The target is a chorismate mutase from Veronia, and the sequence shown may represent a single domain of the protein.

Target sequence: MRKFLTLATLLLAPIMAFAHTSADAVYKKINERMTYMPDVALFKAQHQLAIEDLQRESVVLEKAKTSSANYQLDSESIDSFTVALMSAAKAIQYRRRAELLSVSADEQPVPRDLKKVIRPALLKLGGELNSAIASHLKMGRKFTDSDYEIFVSHLTAPYLSEQDKVMIFKSLQKITLQR

The site is largely helical and is formed by two stretches of the target chain. One contributes Arg56, Val59, Glu62, Lys63, Thr66, Ser67, Asn70 and Tyr71. The other contributes Lys115, in a loop, and the helical residues Arg119, Pro120, Leu123, Lys124 and Gly127. The starting design is a 64-residue minibinder that meets this surface with its third and fourth helices.

Starting design: MSKALLEFLKSHKKNPDASFDDNSPILKSLTPEEKDVYSFLKIAYRRGDKDDFEIYVKYIKENS

Predicted starting complex, target first:
Amino acid sequence: MRKFLTLATLLLAPIMAFAHTSADAVYKKINERMTYMPDVALFKAQHQLAIEDLQRESVVLEKAKTSSANYQLDSESIDSFTVALMSAAKAIQYRRRAELLSVSADEQPVPRDLKKVIRPALLKLGGELNSAIASHLKMGRKFTDSDYEIFVSHLTAPYLSEQDKVMIFKSLQKITLQR
Amino acid sequence: MSKALLEFLKSHKKNPDASFDDNSPILKSLTPEEKDVYSFLKIAYRRGDKDDFEIYVKYIKENS
């Protein structure tokens, strides 16, 4: 009994790794984006900037639409994904900000600079994410419900909730290539 | 970043209002990442967002 279970597990592990190589690149880029958000919250708190900024969010949406076309992604299909990513990013920032209420100002860590460091990094990462999504889809692959647990295993950024991860994954599944 | 984007920045300084042409031949020579940066420059310019514009200018120079 145990020998057959062990053999079946070994056979599945290599197949799963090969089948998910392009999907893993997508999941890693999503996680990497989320790992910047605690520093964004800290920077905003120290500079008296609001977490929610509707003008900035409209810019993010416009950039996402334009960039999706540059990577041959259907720009309407990425709207819910962009919204889910922004919602998760704000949630991380509010959860981090809540923790900062119990920390004195002189005990807070020094965040990376938002304009000089974080935003240029997010610009590069945004293109890399779109490239990874497009590559995965161009191979004829999808993001299926059976991949959800693998997706969650890559989403290790602090302050993400299960609901945030569900919303991101469901919206990721909607993205299509330009016709 | 390609030299095409650096030359675009020089041209933009001389004639800002005429620079962003959706039919420009430069667009055909750009990679997807370069098209992103071009598009983001255009968005920042149209919105009057000088801080964002300078982020993208620095990005071009540092990655050329």

All structures and binding outcomes described here come from computation, and none from experiment. Each variant is built on, and compared with, the best design up to that point, called the current lead.

The first variant has tryptophan in place of Tyr38, a residue of the binder's third helix that makes no persistent contact with the target. In this variant, predicted recognition of the target is improved over the starting design, and the replacement is carried forward. Trp38 also stays clear of the target, so the contacts do not explain the gain. The larger ring may help to settle the binder's own fold.

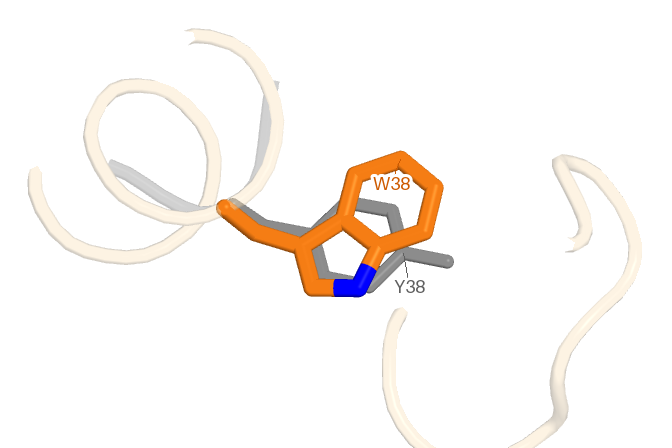
Tryptophan in place of binder Tyr38, with no target residue near enough to draw; in the close-ups, old side chains are gray, new ones orange and target residues blue. Each close-up shows one of several predicted models, with close polar atoms joined by dashes; the discussion ignores those that don't recur across predictions.

The next variant has tyrosine in place of Arg47, also in the third helix. The arginine lies against target Val59, hydrogen-bonds to Ser58 and forms a salt bridge with Glu62. This variant is annotated as strongly affinity-enhancing in the prediction and becomes the current lead. Tyr47 retains the packing on Val59 and hydrogen-bonds to Glu62, whose salt bridge now comes from binder Arg46. Farther away, binder Asp36 gains a hydrogen bond and packing with target Tyr71. The benefit may come as much from removing the arginine as from adding the ring, since the change takes a positive charge away from a surface bearing Arg56 and Lys63 and may let the helix seat better.

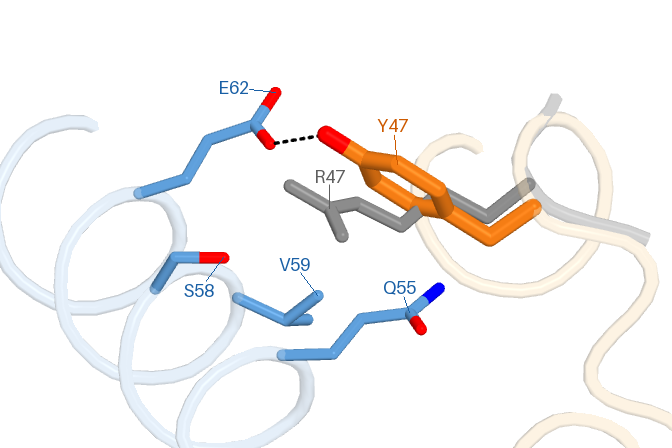
Tyrosine in place of binder Arg47, with target Gln55, Ser58, Val59 and Glu62.

Phenylalanine in place of Tyr47 is then combined with valine in place of Asp52. In the current lead, Tyr47 contacts target Val59 and Glu62, while Asp52, in the fourth helix, forms salt bridges with target Arg56 and Lys63. Together the replacements are predicted to impair binding severely, and they are not kept. No reliable bound arrangement emerges, so new contacts cannot be assigned. Valine cannot compensate the target's positive charges, which is a plausible cause, but the tyrosine hydroxyl is removed at the same time and the effects cannot be separated.

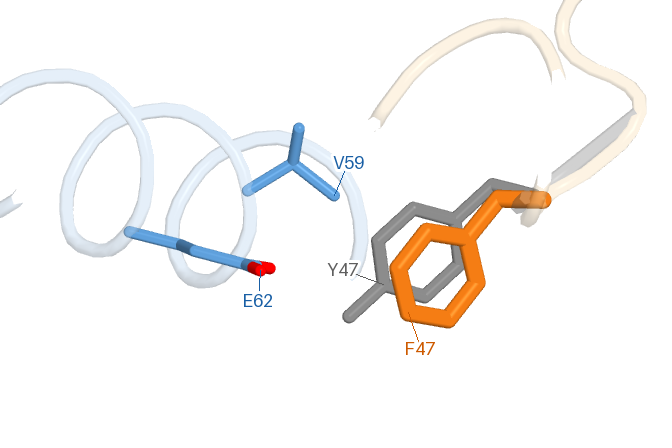
Phenylalanine in place of binder Tyr47, with the variant superimposed on the earlier design's pose and target Val59 and Glu62 drawn.

Another variant has alanine in place of Ile43, which projects from the third helix onto target Glu62 and Lys63. Its modelled bond with the target is far weaker than in the current lead, and Ile43 is retained. The model fails to place this variant on the target with confidence. Although glutamate and lysine end in charges, their hydrocarbon stems offer a nonpolar surface, and a methyl group is probably too small to cover it.

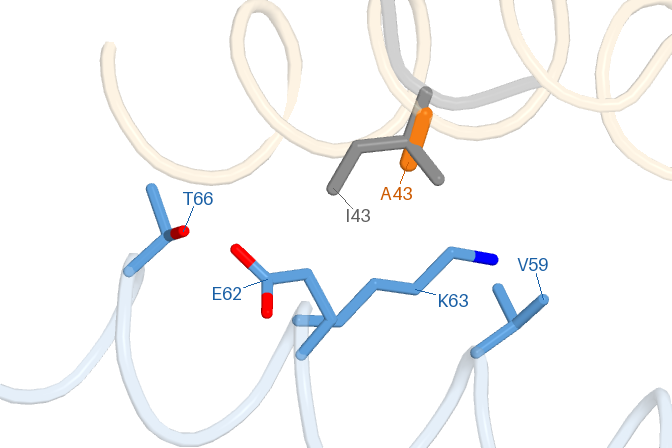
Alanine in place of binder Ile43, with target Val59, Glu62, Lys63 and Thr66.

Arginine in place of Ser39 is paired with glutamate in place of Arg46, both in the third helix. Ser39 only grazes target Thr66 and Asn70, and Arg46 forms the salt bridge with target Glu62. Predicted recognition of the target is much poorer than in the current lead, so neither replacement is adopted. Arg39 makes no more than the same glancing contact, Glu46 has no lasting partner on the target, and binder Asp36 stops packing against Tyr71. Charge reversal near Glu62 could be unfavorable, as could the added bulk and charge at position 39; the variant does not distinguish between them.

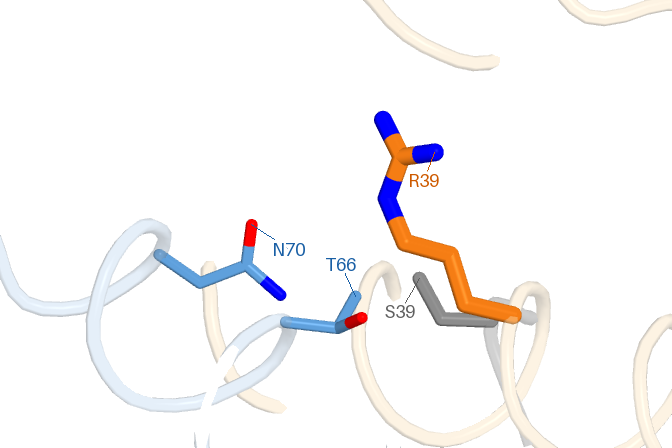
Arginine in place of binder Ser39, with target Thr66 and Asn70.

The following variant has proline in place of Asp36. This third-helix aspartate hydrogen-bonds to target Ser67, Asn70 and Tyr71 and also rests against Ser67 and Tyr71. The variant is annotated as strongly affinity-lowering in the prediction and is set aside. Its position on the target is uncertain. Proline has no polar side-chain group to sustain the hydrogen bonds and lacks the backbone NH used within a helix, so it probably both removes an anchor and distorts the helix that carries it.

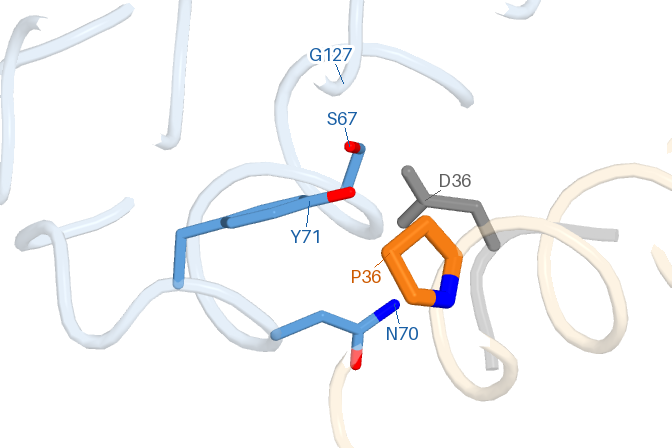
Proline in place of binder Asp36, with the variant superimposed on the earlier design's pose and target Ser67, Asn70, Tyr71 and Gly127 drawn.

Valine in place of Ile43 shortens by one carbon the side chain that lies on target Glu62 and Lys63. This replacement is predicted to impair binding greatly, and the current lead stands. Val43 still touches the same target residues, so the identity of the contacts does not account for the loss. As with alanine, the smaller side chain may fill the space between the helices less completely.

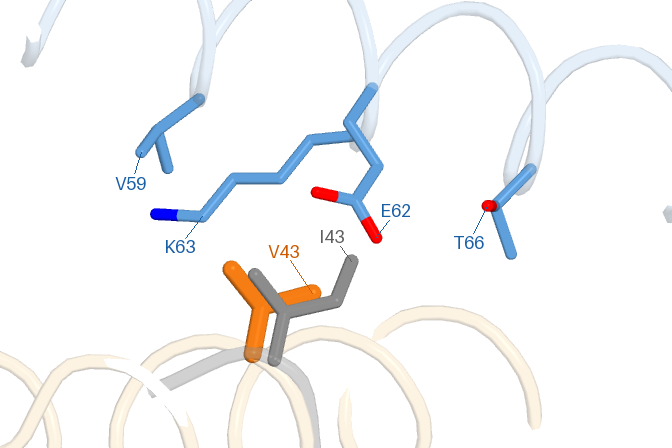
Valine in place of binder Ile43, with target Val59, Glu62, Lys63 and Thr66.

In the fourth helix, serine is introduced in place of Asp51, which packs against target Lys115 and forms a salt bridge with it. The computed bond with the target is weaker than in the current lead, and the aspartate stays. Ser51 makes a hydrogen bond to Lys115, but the salt bridge and packing are gone. A neutral hydroxyl appears to be an incomplete substitute for a negative charge beside this lysine.

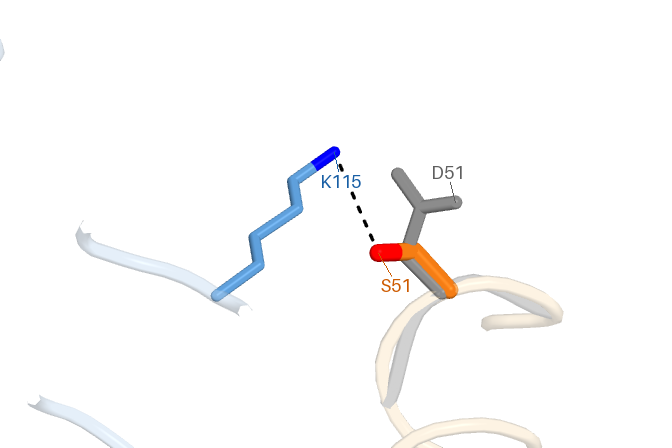
Serine in place of binder Asp51, with target Lys115.

A further variant combines arginine in place of Lys35 with arginine in place of Tyr59. Lys35, in the third helix, lies against target Asn70, and Tyr59, in the fourth, against target Leu123 and Lys124. Predicted recognition of the target is much poorer than in the current lead, and the pair is discarded. Each arginine keeps the partners of the residue it replaces, but contact is lost between binder Pro32 and target Asn70 and between binder Ile55 and target Lys115. Exchanging a ring for a positive charge beside a leucine and a lysine is the more drastic change chemically, although its effect is not isolated.

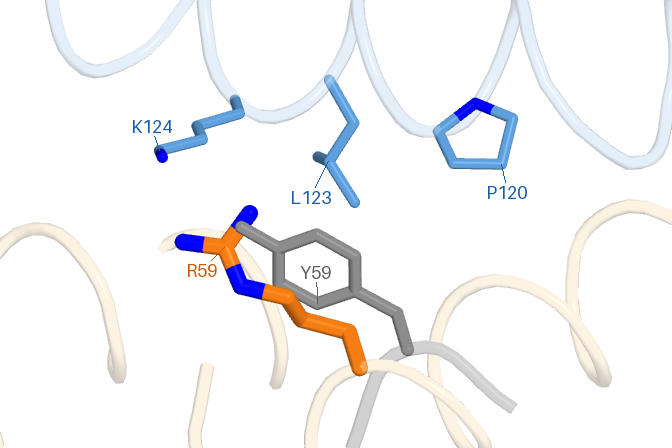
Arginine in place of binder Tyr59, with target Pro120, Leu123 and Lys124.

Leucine in place of Ile43 keeps the size of the side chain facing target Glu62 and Lys63 but moves its branch point. The variant is annotated as strongly affinity-lowering in the prediction and is not carried forward. It yields no dependable model of the complex. Taken with the alanine and valine results, this suggests that the position needs both the volume and the particular shape of isoleucine, and that hydrophobicity alone is insufficient.

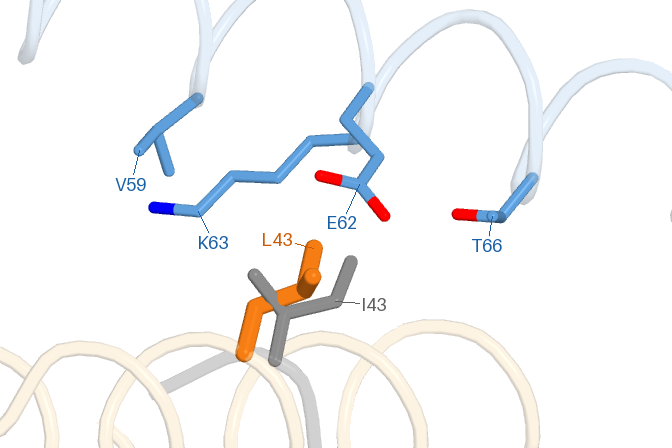
Leucine in place of binder Ile43, with target Val59, Glu62, Lys63 and Thr66.

Glycine in place of Tyr47 is next combined with phenylalanine in place of Tyr59. The former tyrosine contacts target Val59 and Glu62, and the latter target Leu123 and Lys124. The pair is predicted to make little or no difference to binding, and the current lead keeps both tyrosines. Gly47 has no sustained target contact, and the salt bridge from binder Arg46 to Glu62 disappears. Phe59 packs on Leu123 alone, while binder Glu33 gains a salt bridge with Lys124. Gains and losses may offset each other. Even so, neither Tyr47 nor the Arg46 salt bridge appears indispensable, which fits the idea that the earlier gain owes something to removing Arg47.

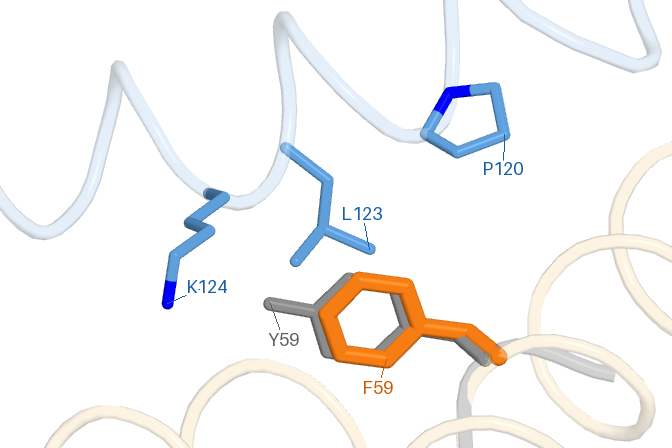
Phenylalanine in place of binder Tyr59, with target Pro120, Leu123 and Lys124.

Another fourth-helix variant has arginine in place of Tyr56, which hydrogen-bonds to target Lys63 and packs against target Leu123. The modelled bond with the target is far weaker than in the current lead, and the tyrosine is retained. The new arginine still reaches Leu123 but brings its positive charge close to Lys63. Binder Asp52 loses its salt bridge with target Arg56, and binder Pro32 and Ile55 lose their packing on target Asn70 and Arg119, respectively. Repulsion where there had been a hydrogen bond probably unsettles the wider interface.

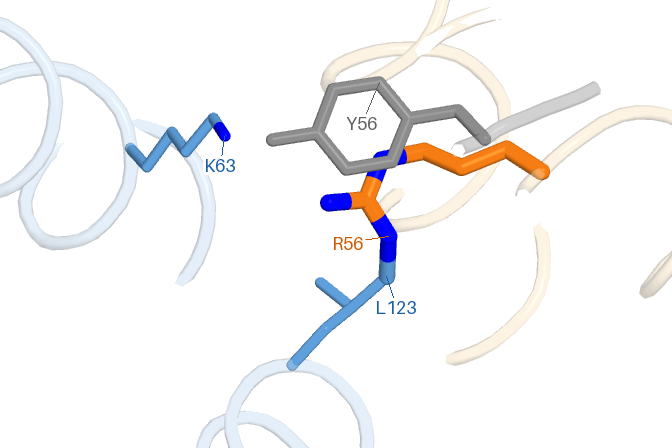
Arginine in place of binder Tyr56, with target Lys63 and Leu123.

Leucine is then introduced in place of Phe40, whose ring extends from the third helix to target Lys63, Ser67 and Leu123. Predicted recognition of the target is poorer than in the current lead, which remains unchanged. Leu40 touches only Lys63. Binder Ser39 gains a hydrogen bond to target Asn70, and binder Ile43 and Tyr47 gain packing on target Thr66 and Glu62, respectively, but binder Pro32 and Asp36 lose their contacts with Asn70. Leucine seems unable to span both stretches of the site as the ring does, and the rearranged contacts do not make up for it.

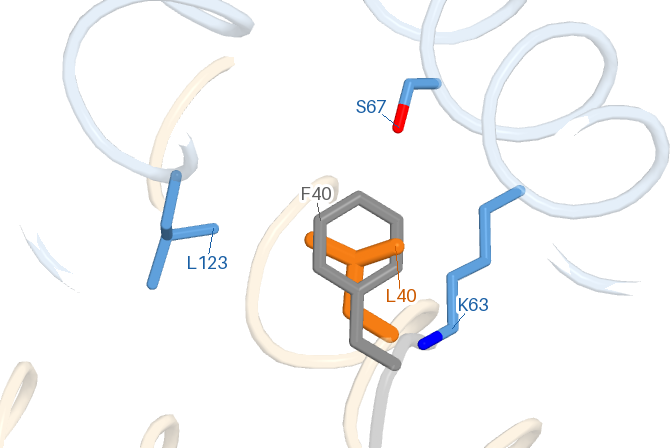
Leucine in place of binder Phe40, with target Lys63, Ser67 and Leu123.

Glutamate in place of Asp51 lengthens the side chain that packs and forms a salt bridge with target Lys115. This variant is annotated as roughly affinity-preserving in the prediction and does not displace the current lead. Glu51 maintains both kinds of interaction. Considered alongside the serine variant, this suggests that charge matters more than length here, perhaps because a lysine in a loop can adjust to either acid.

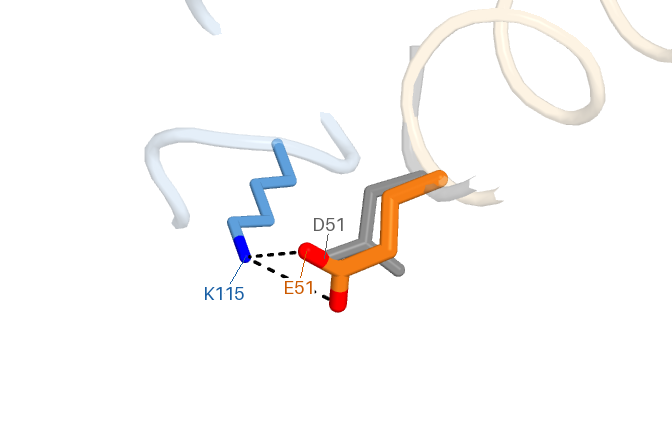
Glutamate in place of binder Asp51, with target Lys115.

Valine in place of Leu27, in the second helix, is combined with leucine in place of Ser64, at the binder's C-terminus. Neither original residue is in regular contact with the target. The pair is predicted to improve binding, and both replacements enter the current lead. The new side chains also remain off the interface, where the only change is that binder Pro32 no longer packs on target Asn70. The contacts leave the improvement unexplained, and it cannot be assigned to either replacement alone.

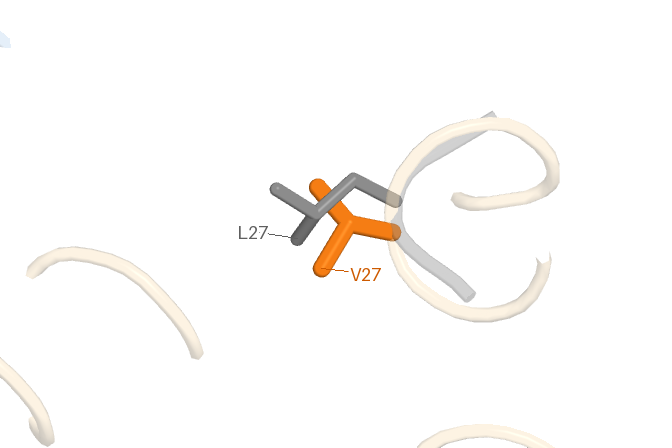
Valine in place of binder Leu27, with no target residue near enough to draw.

This variant is the best design overall. It carries Val27, Trp38, Tyr47 and Leu64, has a confidently modelled interface, and is predicted to bind far better than the starting design.

Final design: MSKALLEFLKSHKKNPDASFDDNSPIVKSLTPEEKDVWSFLKIAYRYGDKDDFEIYVKYIKENL

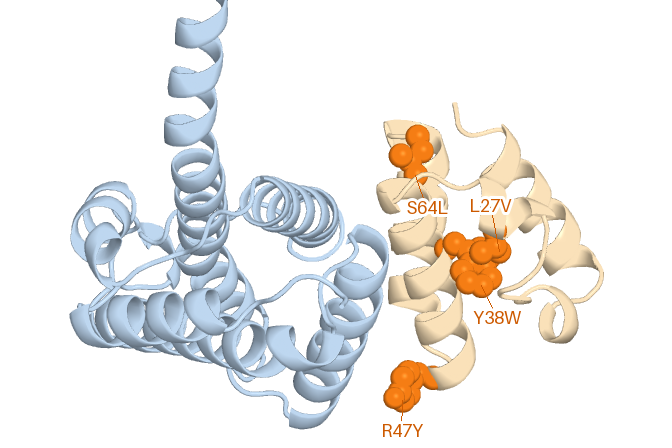
The whole final complex, with the target in pale blue, the binder in pale orange and side chains that differ from the starting design as orange spheres.

Against this target, the predictions favor a closely fitted nonpolar and aromatic center. Binder position 43 prefers isoleucine on the stems of target Glu62 and Lys63, position 40 a phenylalanine reaching from Lys63 and Ser67 to Leu123, and position 56 a tyrosine that hydrogen-bonds to Lys63 while covering Leu123. Around this center, they favor acidic binder residues: Asp36 for the target's Ser67, Asn70 and Tyr71, and aspartate or glutamate at position 51 for Lys115. Binder Asp52 opposite target Arg56 and Lys63, and an aromatic ring at binder position 59 against Leu123, also appear worth keeping, though these are varied only in combination with other changes. At binder position 47, tyrosine is much preferred to arginine, but the ring may not be essential.

The predictions disfavor smaller or differently branched residues at binder position 43, leucine at 40, proline at 36, loss of the charge at 51, and arginine at 47, 56 and possibly 59, where it approaches the target's own basic residues. Replacements away from the interface can also improve predicted binding, for reasons the contacts do not reveal.